# Designing a nanobody against dolichyl-phosphate beta-glucosyltransferase

Target, a bacterial dolichyl-phosphate beta-glucosyltransferase: MAELELSVVIPAYNEEKRLPRFLDDVLQRLQGRRCEVIVVDDGSQDQTRQVVLSRCSAHPNLRLIALQRNCGKGAAVRAGMLAAHGALRLFADADGATAIQELARLERAIQAGAQVAIGSREGEGTVVTASRLRRFLGRWFNRAVRLGAISGIRDTQCGFKLFTAEATQRLFGMAREDGFAFDVEVLYLGRKLGLRIDEVPVNWTEIAGSKVRLLRDGLRMLRSVMRIRARWRTGRYEGRERKATPATELTPA

Starting nanobody, numbered sequentially like the target: DVQLVESGGGVVQPGGSLRLSCVASGYIFSYSAMGWYRQAPGKEREKVAHITSFGIATYADSAKGRFTISRDESKNTVYLQMNSLRPEDTAAYYCRALLPPFLIEYWGQGTLVTVSS

Here is the predicted structure of the unmutated complex.
Amino acid sequence: MAELELSVVIPAYNEEKRLPRFLDDVLQRLQGRRCEVIVVDDGSQDQTRQVVLSRCSAHPNLRLIALQRNCGKGAAVRAGMLAAHGALRLFADADGATAIQELARLERAIQAGAQVAIGSREGEGTVVTASRLRRFLGRWFNRAVRLGAISGIRDTQCGFKLFTAEATQRLFGMAREDGFAFDVEVLYLGRKLGLRIDEVPVNWTEIAGSKVRLLRDGLRMLRSVMRIRARWRTGRYEGRERKATPATELTPA
Amino acid sequence: DVQLVESGGGVVQPGGSLRLSCVASGYIFSYSAMGWYRQAPGKEREKVAHITSFGIATYADSAKGRFTISRDESKNTVYLQMNSLRPEDTAAYYCRALLPPFLIEYWGQGTLVTVSS
């Protein structure tokens, strides 16, 4: 059996409107490559699962993993990354904010020796003007994340990150964060384990979001950063307990 | 608070040069992507040049070959060197900062560049 070159993991929760275009772009762009595409449905209540299932018969390399309920983006990414078989493993947001064409930029970083290549949304892109409150909270949050967890990384939250198979197993095998802090956790662990992490500017398009969510998610992120640091300091990542999220791989047949 | 203060604008003859400066404060400058945008009367604001926090520069087609964006980390300043200026370069020029991970965008007040014979 030929070894898979690449796995693309797409976490999705209630993405019936945005996932079809992005998923079709991924499947088309990667035609001819030895790859798999894994959509991880994080307990969606809309047509997200049907979007994937309707495409499976035409795309034998498309897989769907369903979580029993909404468990969080970190849980969905971890489930897909650990189920992947590719030598390189990309996770990419379902909203299409970063086009699959940007993968080549990350692949070059891996070829140059990186074990993890993360997108940084500093390239060409459009930004929706943020409110004064979002600007204040975002600035404070960015300072706290950089001081509290990872200096030197500019964009921890880009939803476009490429890992070697070895880095995936080490990082997501240890990782425990289920929510949006999972990005910071994975990068923090990568730094602590001495993995080479390269940031790569990527082009992107911002998708508008709720201002209320920013405040709540920001406070949760700060608590999570402290929890991640505490786990490392007290040796709790070295335990035998491994986070496993109940999941079922679904097929159309 | 984040502030971006542009300077260096003025009136210049066609073929002349100007150097715009934008001094940033209130955040960690080395973590931002920076850009220059311009808006001529009656037109939409358009990108002129962009530079990542890693120093990678890109330019609009109208600026390529004539303008150079650069950054000085020690002075928290981004520059736009504008050479071979043309009347169509007449516009208000704005400094832009983009700060991940929440992609917060900041703008300066602008500096006016007038190219007239």

All structures and binding outcomes here are computed, and none has been checked by experiment.

## CDR3 and the neighboring loops

Design 1 combines T52K and F102V. The binder's T52, in CDR2, rests against target E122 and P201, while its F102, in CDR3, touches target F141 and L214. Is this variant worth pursuing?

Prediction: No, it binds far worse, so the starting design remains the parent. No reliable pose emerges, and neither mutation can be blamed individually.

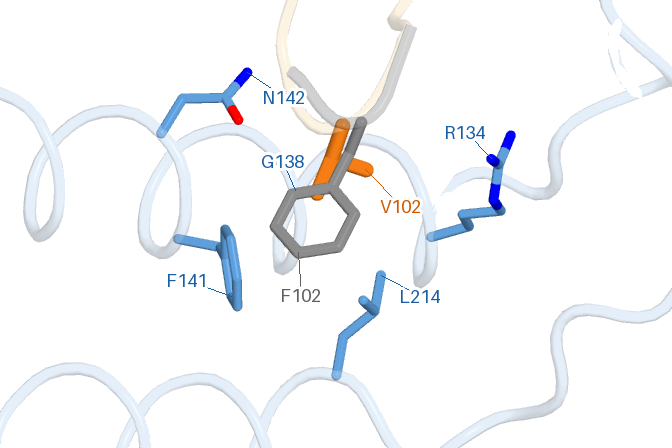
F102V near target R134, F141 and L214, with the old side chain gray, the new one orange and target residues blue. These views use one predicted model apiece and draw its polar contacts as dashes; the discussion ignores those that don't recur across predictions.

Design 2 pairs A33L in CDR1 with P101V in CDR3. A33 touches target E122, and P101 lies against target N142, D155 and Q157. Does it bind less or more avidly than the parent?

Prediction: Far less avidly, with no dependable pose. Leucine may crowd E122, or valine may suit its polar surroundings poorly.

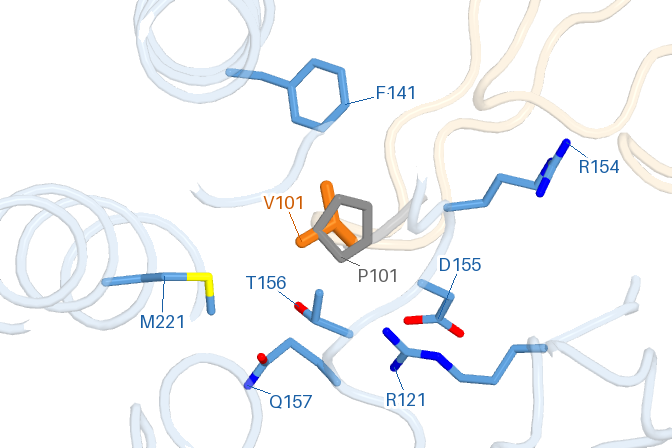
P101V beside target R121, D155 and Q157.

Design 3 makes S30Y and P101D. S30, in CDR1, only grazes target R154, while P101 also hydrogen-bonds to target R121 through its backbone. Does binding get worse or better?

Prediction: Better, and this becomes the parent. Y30 packs against target G152 and R154 and hydrogen-bonds to R154. D101 hydrogen-bonds to target T156 and the backbone of R154, T156 and Q157. These bonds may outweigh the like charge of nearby target D155, though either mutation could supply the gain.

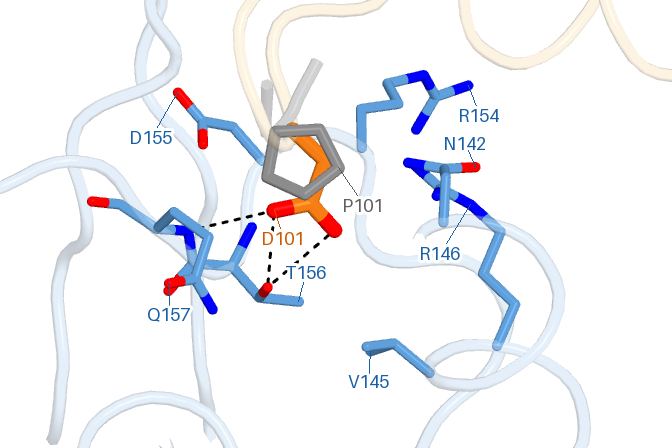
P101D among target R154, D155, T156 and Q157.

Design 4 introduces I56L and L98D. I56, in CDR2, brushes target P201, and L98, in CDR3, leans on target W204. Is it worth pursuing?

Prediction: No, it binds far worse and has no credible pose. A charge beside the tryptophan ring could be costly, but I56L may also contribute.

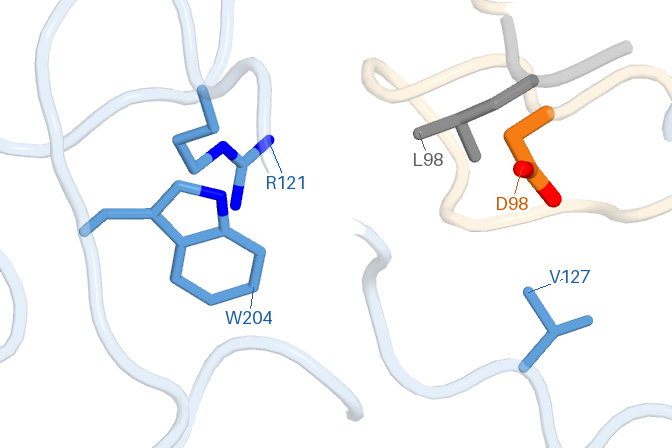
L98D near target R121, V127 and W204.

Design 5 makes F102Y alone. In the parent, F102 nestles among target F141, V145, Q157 and M221. Is binding less or more avid?

Prediction: Far less avid, and the model cannot place the binder with confidence. This largely hydrophobic pocket probably has no room or partner for the added hydroxyl.

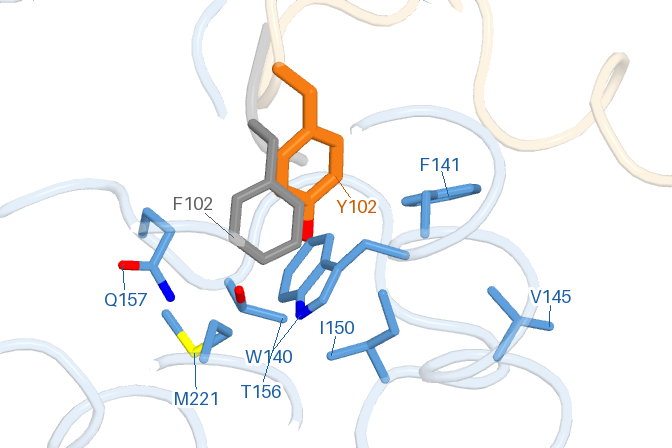
F102Y amid target F141, V145, Q157 and M221.

## Around target E122 and R154

Design 6 combines F54R in CDR2 with P100V in CDR3. F54 lies across target E122, R154, E199 and P201, and P100 touches target R121, E122, R154 and D155. Does binding weaken or improve?

Prediction: It weakens, and the parent stays. R54 forms salt bridges with E122 and E199 but sits near the positive R154, while V100 packs only against D155. The pose shifts, and binder A33, H50 and S53 lose interactions with E122, which may cancel the benefit of the salt bridges.

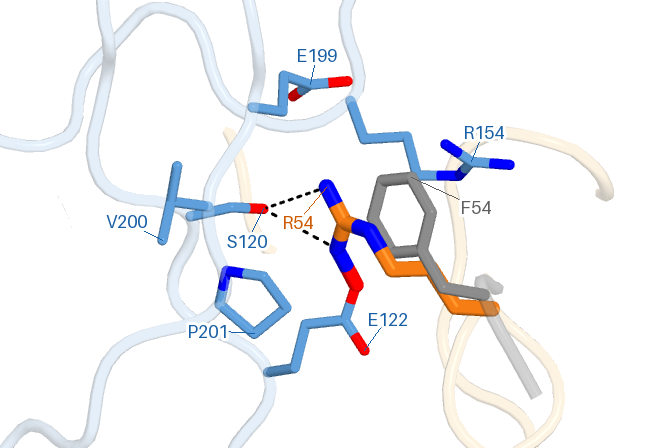
F54R beside target E122, R154, E199 and P201.

Design 7 makes Y30W. Y30 rests on target G152 and R154, with a hydrogen bond to the latter. Is the swap worth pursuing?

Prediction: Yes, it binds better and becomes the parent. W30 keeps the packing without the hydrogen bond, while binder Y31 and L99 gain contact with target F141. The benefit may come from the broader ring or from these adjustments.

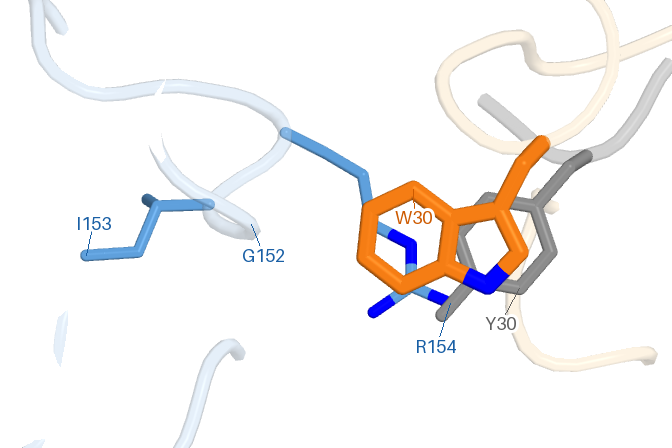
Y30W against target G152, I153 and R154.

Design 8 pairs Y27H with L98A. Y27, in CDR1, packs against target V145 and R146, and its backbone bonds to target N142. L98 now only skims target R121, V127 and W204. Does it bind less or more avidly?

Prediction: Far less avidly. H27 touches only N142, A98 makes no lasting contact, and binder A33 and H50 let go of target E122. Shrinking both side chains plausibly removes too much support.

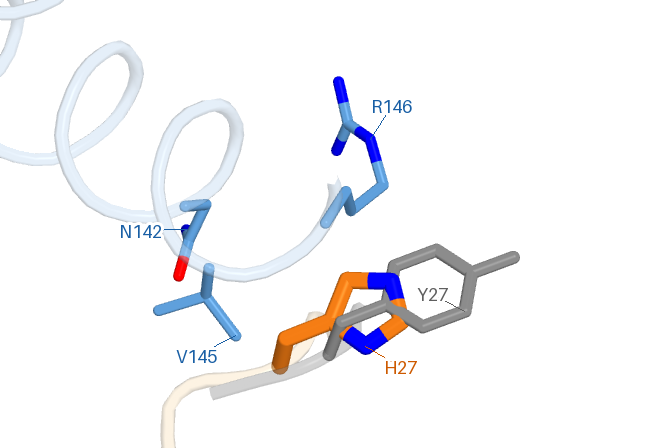
Y27H near target N142, V145 and R146.

Design 9 makes S53Y in CDR2. S53 hydrogen-bonds to target E122 and R154. Does binding get worse or better?

Prediction: Far worse, with no trustworthy pose. A bulky ring probably cannot fit where serine links these charged residues.

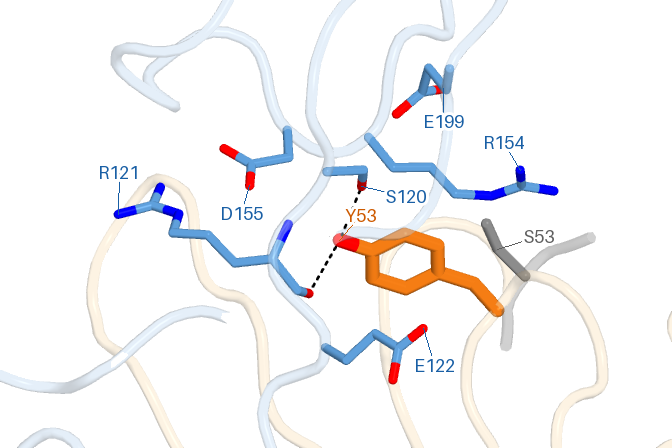
S53Y beside target E122, R154 and D155.

## The E199, W204 and G152 patches

Design 10 combines F54W and L103V. F54 covers the patch around target E199 and P201. L103, in CDR3, packs against target R121, W204 and E206. Is this variant worth pursuing?

Prediction: No, it binds far worse and lacks a convincing pose. Tryptophan may be too large, valine too short, or both.

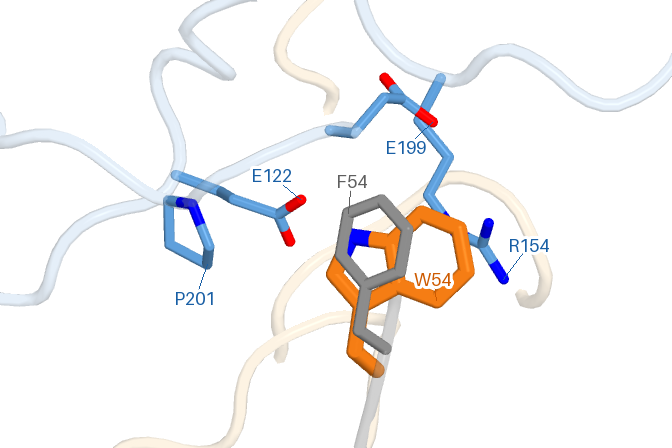
F54W near target E122, R154, E199 and P201.

Design 11 makes L103N alone. Besides lying against target W204, L103 bonds to target R134 through its backbone. Is binding less or more avid?

Prediction: Far less avid, and no reliable pose is found. Asparagine is similar in size but polar, suggesting that this site needs leucine's hydrophobic surface.

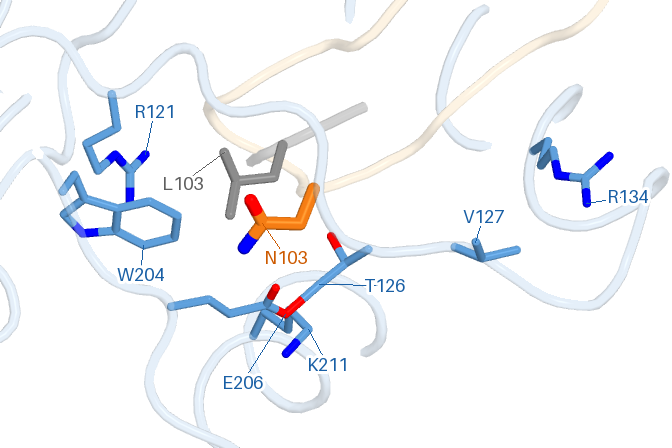
L103N among target R121, V127, W204 and E206.

Design 12 makes F54Y, adding a hydroxyl to the ring that touches target E122, R154, E199 and P201. Does binding weaken or improve?

Prediction: It weakens, so the parent is kept. Y54 retains the packing and adds hydrogen bonds to R154 and E199, while binder D1 loses contact with target R139. The contacts do not clearly explain the decline, though the new bonds may not repay the cost of displacing water.

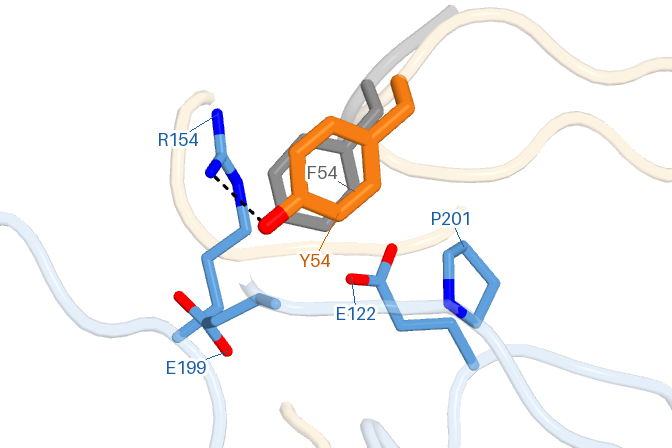
F54Y beside target R154, E199 and P201.

Design 13 combines W30Y and T58N. W30 lies on target G152 and R154, and T58, in CDR2, hardly reaches target E124. Is it worth pursuing?

Prediction: Yes, it binds better and becomes the parent. Y30 keeps the packing and bonds to R154 through its backbone. Binder Y31 trades target F141 and V145 for R146 and G152, while N58 stays marginal. Since tryptophan beat tyrosine earlier, T58N may matter, but the contacts do not show how.

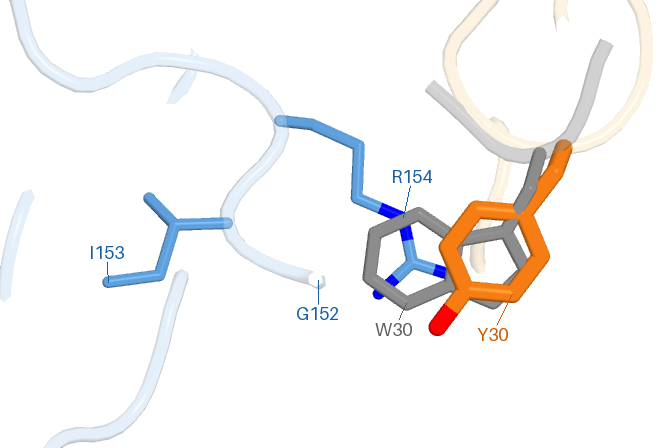
W30Y against target G152, I153 and R154.

## The R146 surface and the F141 pocket

Design 14 pairs Y31H with F102G. Y31, in CDR1, packs against target R146, G152, I153 and R154 and hydrogen-bonds to the G152 backbone. F102 touches target F141, N142, Q157 and M221. Does it bind less or more avidly?

Prediction: Far less avidly, with no dependable pose. Histidine may fall short of tyrosine's contacts, or glycine may loosen CDR3.

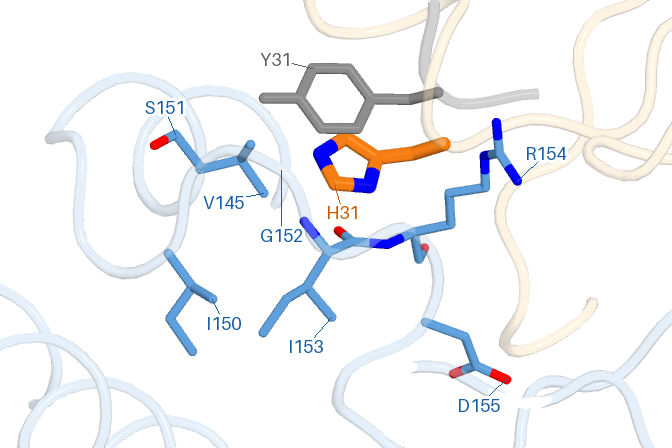
Y31H near target G152, I153 and R154.

Design 15 makes F102V alone. F102 occupies the target F141 pocket, with a backbone bond to target R134. Does binding get worse or better?

Prediction: Better, and the mutation is kept. V102 only brushes target R134, G138 and N142, but binder D101 gains a hydrogen bond to N142, and binder V2 and S53 gain packing on target R139 and R154. A smaller side chain may let its neighbors settle. This casts suspicion on T52K in design 1, although that parent was different.

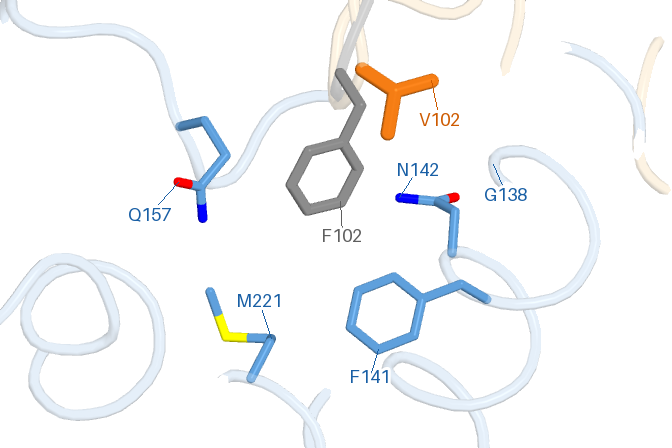
F102V near target G138, F141 and N142.

## What this target wants

Design 15 is the best overall, carrying S30Y, T58N, P101D and F102V. It is predicted to bind far better than the start, with moderate confidence in the modelled interface.

Final sequence: DVQLVESGGGVVQPGGSLRLSCVASGYIFYYSAMGWYRQAPGKEREKVAHITSFGIANYADSAKGRFTISRDESKNTVYLQMNSLRPEDTAAYYCRALLPDVLIEYWGQGTLVTVSS

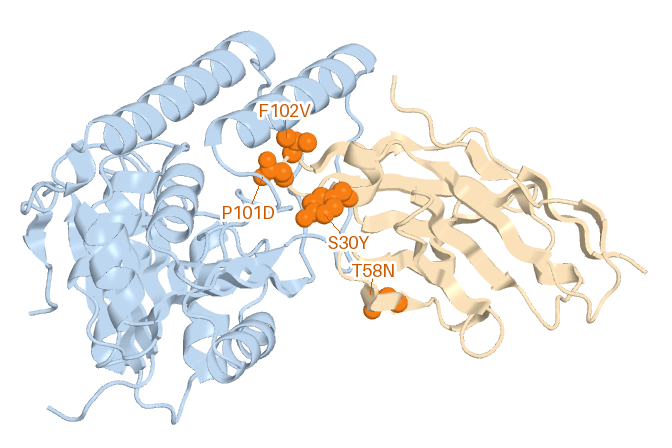
The final complex, with the target pale blue, the binder pale orange and side chains that differ from the start as orange spheres.

The predictions favor an aromatic residue at binder position 30 against target G152 and R154, a small hydrogen-bonding serine at 53 between target E122 and R154, and phenylalanine at 54 over target P201. In CDR3, they favor leucine at 103 against target W204 and, in the later parent, a compact valine at 102. D101, which arrived together with Y30, bonds to target N142 and T156 and forms a salt bridge with R146.

Y27, Y31, A33, T52, L98 and P100 also support the modelled interface and seem best retained, though each was changed only in a pair. The predictions argue against bulk at 53, a polar side chain at 103, and an added hydroxyl on the ring at 54 or 102, even where it offers new hydrogen bonds.